# Minibinder mutations against a Pontibacter STAS/SEC14 domain-containing protein

Target sequence: MHLASQHNFQLQTVYEDEYLKVEIDEKQSFIYVEWYKHPSSDKFRQLFQKLAAITIDNKIEYWLSDARAIHYLEFSDQNWLLQTVAPLLKKSTLKKFARVTTKEGLALMDATRIYSGIEQQRDFEVKTKFELFISKEAALDWLYDGDYH

Starting binder sequence: LRELIESLLELAEELIEEYDLDPDDAEEVRQEARQFYTSISAFRALLEAEGDPNVEARVRELVEIARKRIRSMAEELAEQGRRRRRRQ

Computed backbone of the complex, before any changes:
């Protein structure tokens, strides 16, 4: 998939399976995750742990997640993310996380509990900013230009 | 479609009674249902204003997903409550 060329990404695919593709640009400290389809809870948790490891190992600062294919999470998976994500963010260099979702995803408040829980500061050291978008282009603009959020 | 979205509020009350949730847990379930009611109603209004030909089908799908999430929440809270009582 082609990302907006105005950002001059040099992406390298570091993982891909039937559920997602993961690309990084090490020089720009950027990770791009494109979800293809919704996995089971067990597989989702496995893949998220892999994403977190890649993010930490490569000192990623900017994460773009195109999650339009997974706009539904079970309640238990949301709780798992809250318990797992906050400690991982403490170990990471992540500055901004942008999730691209659908109008349905917004209506289902996908990821909203997760973002609210993290932003209410369970740990004073977590500074990552989170935003939701319905277009990949707007998300990229926010990640790097940030003029309007 | 209004009645379908409103059924989320009725489901919350049914689950609170079914699992005999304590007052704090019951309020969490009610709040979740109210939040879905509000957000799905706004989604419907937006799509209707845009003239989307599939509003009914798209709203039905969201309500079905929301019902499953409300039930899953109530079940989790009920299990947590049973564990608290057994430790006493």
């Amino acid at each position: 998939m082609h990302l907006a060329s105005q950002h001059n990404f040099q992406l390298q695919t570091v993982y891909e399976d039937e559920y997602l593709k993961v690309e990084i640009d090490e020089k720009q400290s950027f990770i791009y995750v494109e979800w293809y389809k919704h996995p089971s809870s067990d597989k989702f948790r496995q893949l998220f742990q892999k994403l977190a490891a890649i993010t930490i190992d490569n000192k990623i600062e900017y994460w773009l997640s195109d999650a339009r294919a997974i706009h539904y999470l079970e309640f238990s998976d949301q709780n798992w993310l809250l318990q797992t994500v906050a400690p991982l963010l403490k170990k990471s260099t992540l500055k901004k996380f942008a999730r691209v979702t659908t109008k349905e995803g917004l209506a289902l408040m996908d990821a909203t509990r997760i973002y609210s829980g993290i932003e209410q500061q369970r740990d004073f050291e977590v500074k990552t900013k989170f935003e939701l978008f319905i277009s990949k282009e707007a998300a990229l603009d926010w990640l790097y230009d940030g003029d309007y959020h | 479609l209004r009645e379908l979205i409103e059924s989320l509020l009725e489901l919350a009350e049914e689950l609170i009674e079914e699992y005999d949730l304590d007052p704090d847990d019951a309020e969490e379930v009610r709040q979740e249902a109210r939040q879905f009611y509000t957000s799905i109603s706004a989604f419907r209004a937006l799509l209707e204003a845009e003239g989307d030909p599939n509003v009914e089908a798209r709203v039905r799908e969201l309500v079905e997903i929301a019902r499953k999430r409300i039930r899953s929440m109530a079940e989790e809270l009920a299990e947590q409550g049973r564990r608290r009582r057994r430790r006493q």

Every structure and binding outcome here is predicted by computation, not measured.

## Gln35Leu, Phe36Trp, Phe43Gln, Glu50Tyr

Q: How do these mutations in binder helix 2 compare with the starting design, our first template?

A: The variant ranks far worse, with no reliable pose. In the template, Gln35 and Phe36 touch target Met109 and Leu108, Phe43 lies against target Lys103, Glu104 and Ala107, and Glu50 pairs with Lys103. Losing both a buried-type aromatic group at 43 and a salt bridge may contribute, but neither is tested alone.

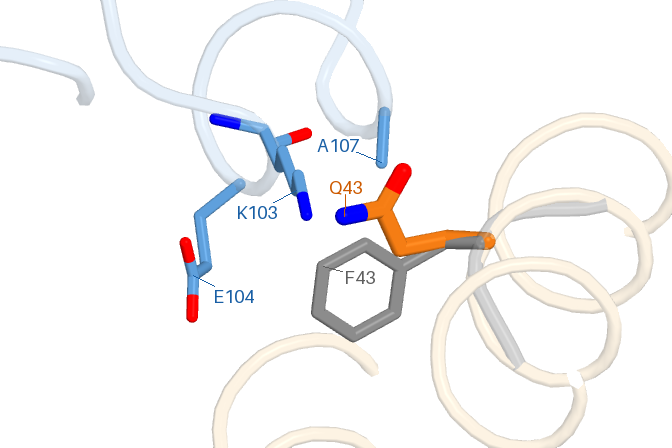
Phe43Gln, overlaid on the earlier pose, near target Lys103, Glu104 and Ala107 (old side chain gray, new orange, target blue). Only one of the repeated predictions is pictured each time, with dashes for its possible hydrogen bonds; a bond that most other predictions lack is treated as absent in the text.

## Gln35Val, Arg69Gln

Q: What follows from shortening one side chain each in helices 2 and 3?

A: The predicted effect is neutral. Val35 still touches target Met109. Gln69 gives up arginine's hydrogen bond to the target Leu108 backbone but bonds to Tyr72 and the Phe75 backbone, possibly an even trade. The template stays.

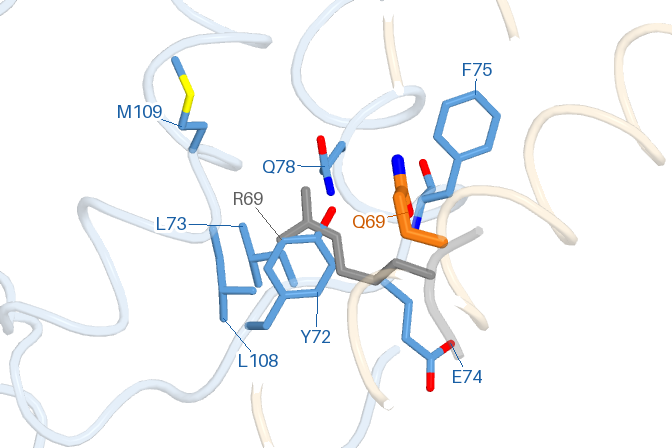
Arg69Gln near target Tyr72, Phe75 and Leu108.

## Phe43Met, Leu46Phe, Leu47Phe, Glu76Leu

Q: How does this set of hydrophobic replacements fare?

A: It is far inferior by the score, and its placement is uncertain. Template Leu46 rests on target Lys103, Leu47 grazes it, and Glu76 touches target Phe75. Removing the ring at 43 while adding two nearby may spoil the fit.

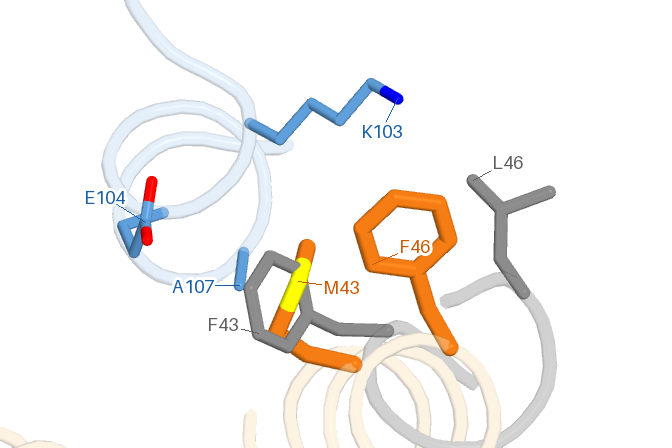
Phe43Met and Leu46Phe near target Lys103, Glu104 and Ala107.

## Phe43Met, Leu46Gln

Q: What if methionine at 43 comes with glutamine at 46?

A: The predicted effect is strongly negative, with no dependable pose. Both original residues cover target Lys103, whose long hydrocarbon stem suits nonpolar neighbors. A flexible methionine and a polar glutamine may cover it poorly.

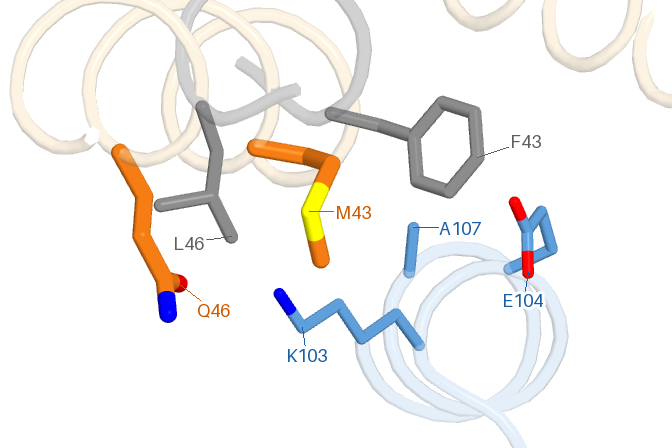
Phe43Met and Leu46Gln beside target Lys103, Glu104 and Ala107.

## Gln35Asn, Phe43Trp

Q: How does a shorter amide at 35 combine with a larger ring at 43?

A: This variant ranks far worse and finds no convincing placement. Tryptophan may be too bulky for phenylalanine's seat on target Lys103, Glu104 and Ala107, though shortening the residue facing target Met109 could also matter.

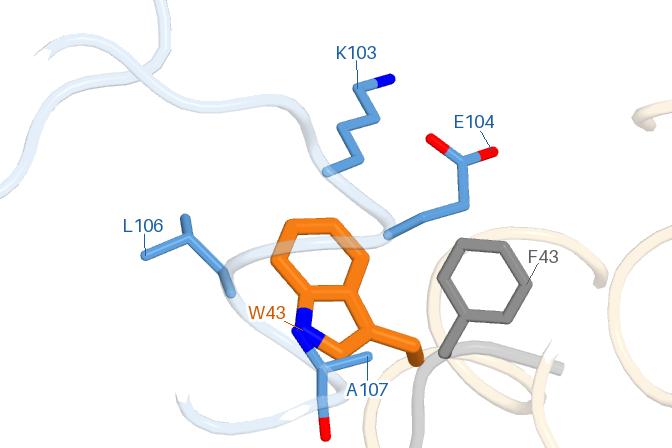
Phe43Trp near target Lys103, Glu104, Leu106 and Ala107.

## Phe43Leu, Glu76Leu

Q: What does leucine do at both positions?

A: The result is inferior by the score. Both leucines keep their predecessors' target partners, and binder Arg69 gains a hydrogen bond to the target Leu73 backbone. The contacts don't explain the decline; perhaps leucine covers less surface than Phe43.

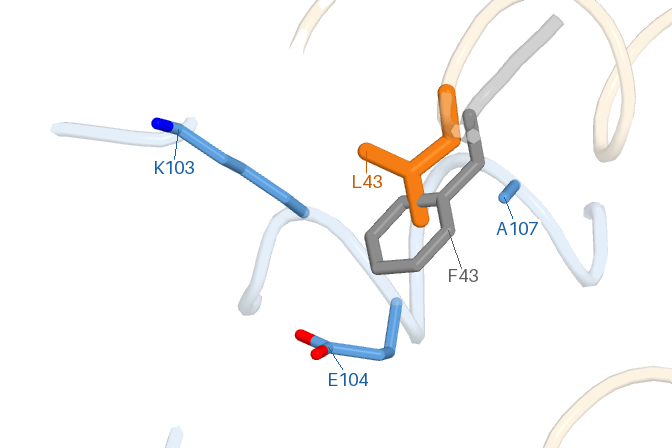
Phe43Leu against target Lys103, Glu104 and Ala107.

## Ser72Asp, Glu76Trp

Q: What comes of these mutations, a turn apart on helix 3?

A: The variant ranks better and becomes the template. Ser72 only brushes target Glu74 and Phe75, whereas Asp72 packs against Phe75. Trp76 keeps glutamate's contact with that ring but offers a broad aromatic face. Fuller coverage of Phe75 plausibly helps, with the credit undivided.

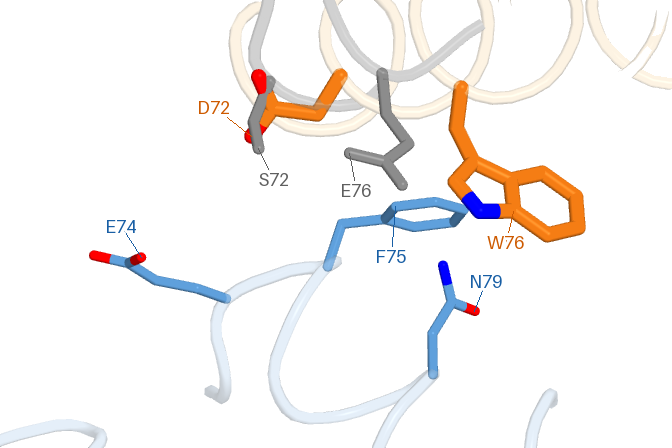
Glu76Trp and Ser72Asp around target Glu74, Phe75 and Asn79.

## Phe36Met, Ile65Met

Q: How does a methionine in each of helices 2 and 3 compare?

A: The predicted effect is negative. Met36 retains target Leu108 and Met109, but Met65 keeps only Leu108, losing isoleucine's contact with target Tyr72. Binder Lys68 reaches Tyr72 instead, while Leu46 leaves target Lys103. The stiffer originals may fit more snugly.

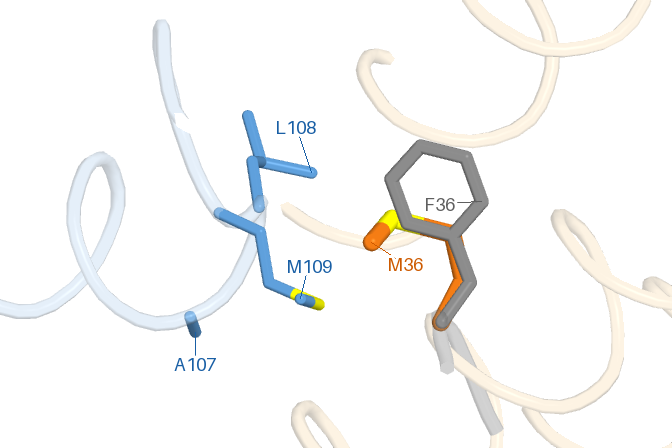
Phe36Met near target Ala107, Leu108 and Met109.

## Phe36Glu, Leu62Asp

Q: What happens with acids at these positions?

A: The variant is far inferior by the score, with no trustworthy pose. Both original residues touch target Leu108, and Leu62 also touches Glu104. Burying charges against leucine is probably costly, and Glu104 may repel Asp62.

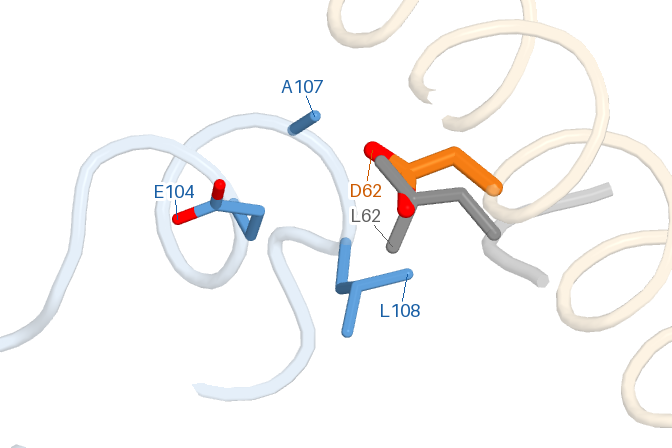
Leu62Asp near target Glu104, Ala107 and Leu108.

## Glu32Lys, Glu50Asp

Q: What results from reversing one charge and shortening another on helix 2?

A: The ranking hardly moves, so the template stays. Position 32 has no lasting target contact either way. Asp50 preserves the salt bridge to target Lys103, although binder Leu46 loses touch with that lysine. Either acid seems adequate.

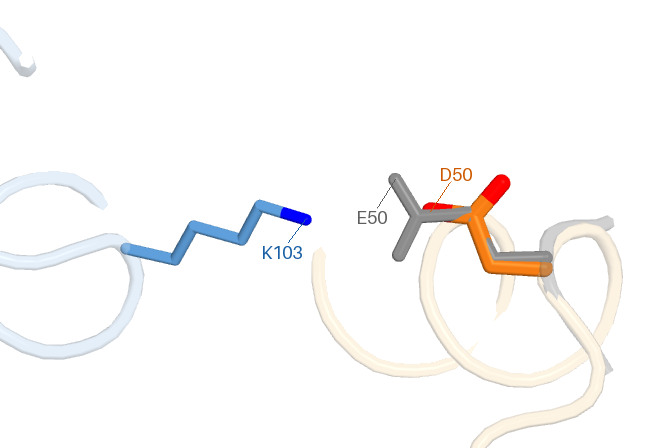
Glu50Asp with target Lys103.

## Gln35Asn, Phe36Thr, Ser39Phe, Leu46Phe

Q: How does redistributing bulk along helix 2 turn out?

A: It ranks far worse, and no clear pose emerges. Template Ser39 sits against target Ala107 and hydrogen-bonds to its backbone. Phenylalanine cannot supply that side-chain bond and may not fit, while Thr36 offers target Leu108 less surface. The changes at 35 and 46 further blur the cause.

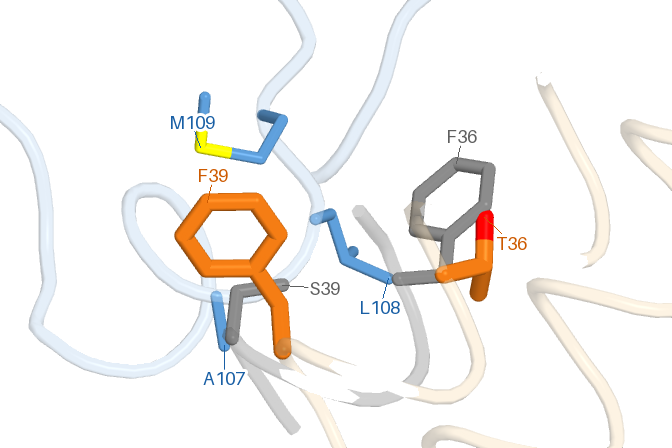
Ser39Phe and Phe36Thr near target Ala107, Leu108 and Met109.

## Glu32Ile, Met73Lys

Q: What about removing a charge from helix 2 and adding one to helix 3?

A: The predicted effect is strongly negative. Position 32 still lacks a stable target partner, while Lys73 scarcely reaches target Phe75, which methionine packs against. That weakened contact is the likelier cause, though it is not isolated.

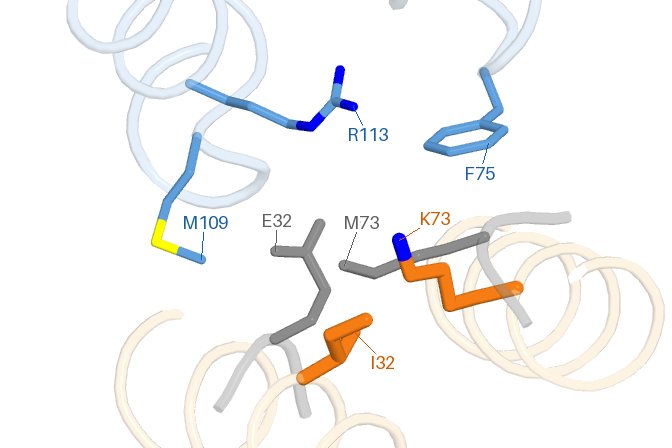
Met73Lys and Glu32Ile with target Phe75, Met109 and Arg113.

## Gln35Met, Ala66Val

Q: How do these more hydrophobic side chains perform?

A: The variant is about level by the score and is not carried forward. Met35 keeps the contact with target Met109, Val66 newly grazes target Leu108, and binder Arg69 gains contact with target Phe75. These additions appear to matter little.

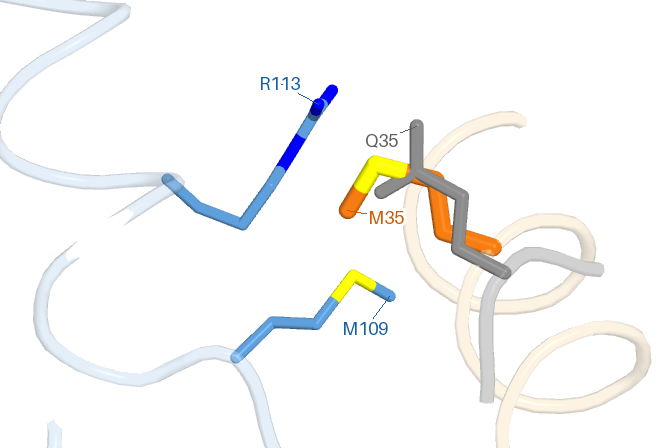
Gln35Met near target Met109 and Arg113.

## Ser39Asn, Phe43Leu

Q: What is the effect of changing these neighbors on helix 2?

A: The variant ranks worse. Asn39 preserves serine's packing and backbone hydrogen bond with target Ala107. Leu43 still touches target Lys103 and Glu104 but loses Ala107. Since the earlier Leu43 variant declines even with that contact, the ring's overall shape may matter more.

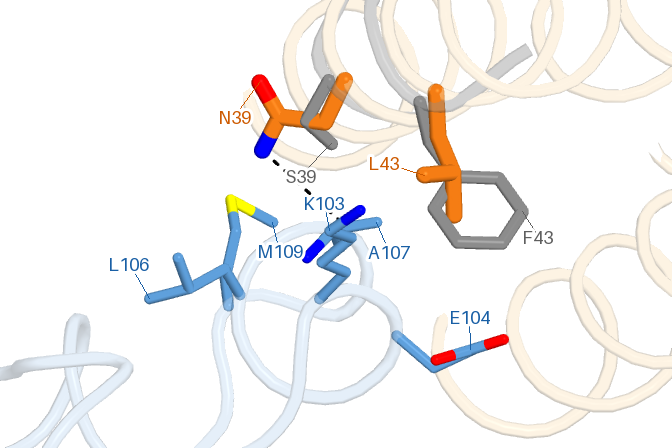
Phe43Leu and Ser39Asn near target Lys103, Glu104 and Ala107.

## Glu32Asp, Phe36Tyr

Q: What do a shorter acid and an added hydroxyl do on helix 2?

A: This variant is superior by the score and becomes the template. Asp32, like glutamate, makes no persistent target contact. Tyr36 retains a six-membered ring against target Leu108 and Met109. The unchanged contacts leave the gain unexplained.

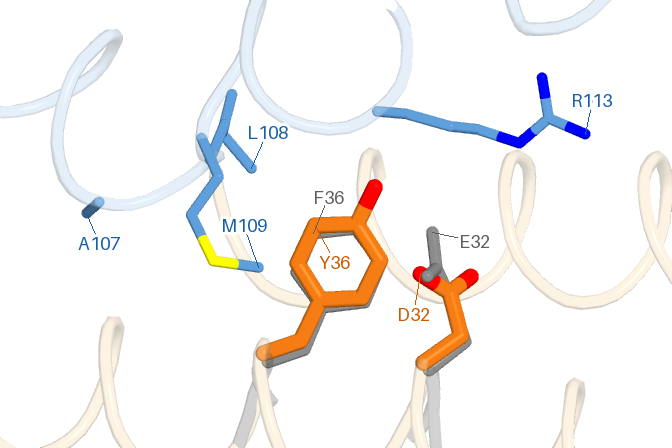
Phe36Tyr and Glu32Asp near target Leu108, Met109 and Arg113.

## Leu46Ile, Asp72Met

Q: How does a leucine isomer at 46 fare alongside methionine at 72?

A: It ranks worse. Ile46 keeps target Lys103, and Met72 keeps target Phe75 while removing a like-charge approach to target Glu74. However, binder Lys68 loses its salt bridge to Glu74, Arg69 its bond to the target Leu108 backbone, and Trp76 its contact with Phe75. These losses probably outweigh the relief.

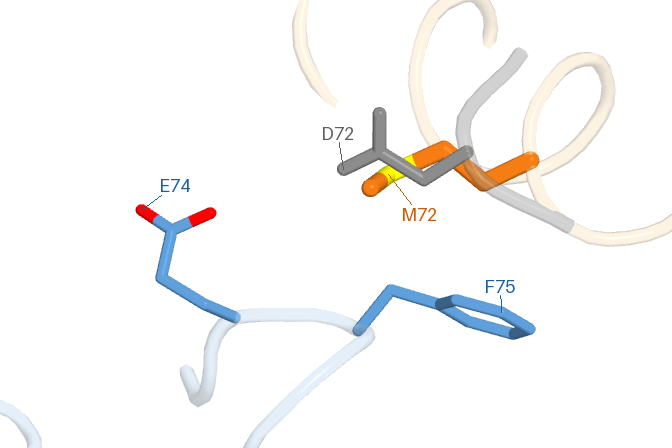
Asp72Met beside target Glu74 and Phe75.

## Ala57Pro, Leu62Val, Arg69Gln, Met73Glu

Q: What do these mutations along helix 3 produce together?

A: The predicted effect is positive, and the variant becomes the template. Position 57 stays without a steady target partner, and Val62 retains target Glu104 and Leu108. Gln69 keeps arginine's hydrogen bond to the target Leu73 backbone and adds one to the Phe75 backbone, giving up the Leu108 bond and a salt bridge to target Asp110. Glu73, unlike the earlier lysine, stays packed against Phe75. No single mutation can claim the gain, and Arg69Gln also appears in a neutral variant.

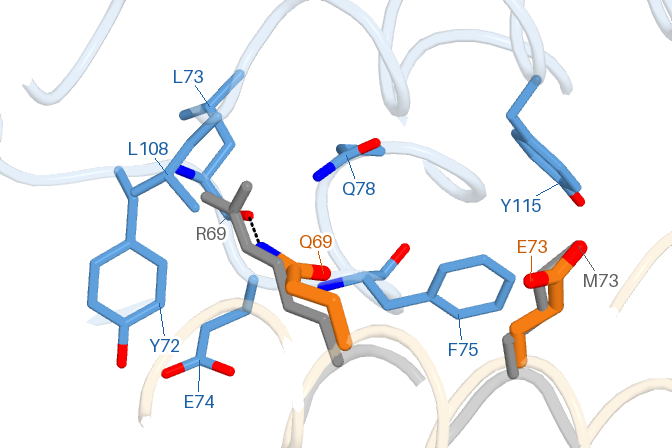
Arg69Gln and Met73Glu near target Leu73, Phe75 and Leu108.

## The final design and the target's preferences

The last variant is the best overall, ranking far better than the start with a confidently predicted interface. It carries Glu32Asp, Phe36Tyr, Ala57Pro, Leu62Val, Arg69Gln, Ser72Asp, Met73Glu and Glu76Trp.

Final sequence: LRELIESLLELAEELIEEYDLDPDDAEEVRQDARQYYTSISAFRALLEAEGDPNVEPRVREVVEIARKQIRDEAEWLAEQGRRRRRRQ

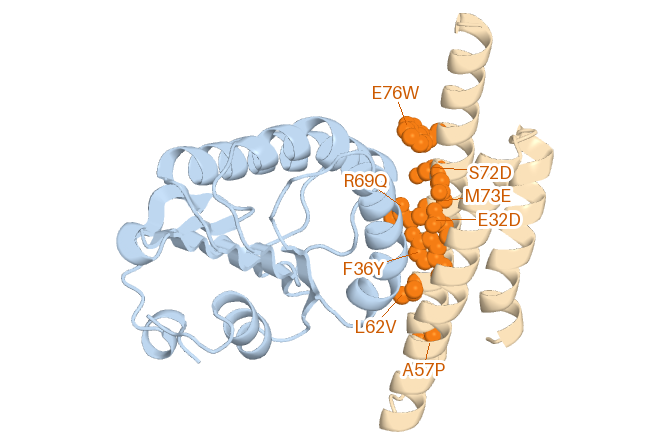
The final complex, with the target pale blue, the binder pale orange and side chains differing from the start as orange spheres.

Because the mutations come in groups, preferences at single positions are inferences. Along target Lys103 to Leu108, the predictions favor nonpolar packing flanked by salt bridges. On the binder, that means phenylalanine at 43, leucine at 46, tyrosine or phenylalanine at 36, and branched hydrophobic residues at 62 and 65. Small, polar Ser39 bonds to the target backbone, an acid at 50 pairs with target Lys103, and Arg58 pairs with target Glu104.

Around target Phe75, the predictions favor packing by binder Asp72, Glu73 and Trp76, with Gln69 bonding to the target backbone and Lys68 pairing with target Glu74. Binder position 35 accepts valine or methionine with little apparent change.

The predictions argue against replacing binder Phe43, since every variant that does so ranks worse. They also disfavor acids at 36 and 62, a bulky ring at 39, and changes that loosen the packing around target Phe75.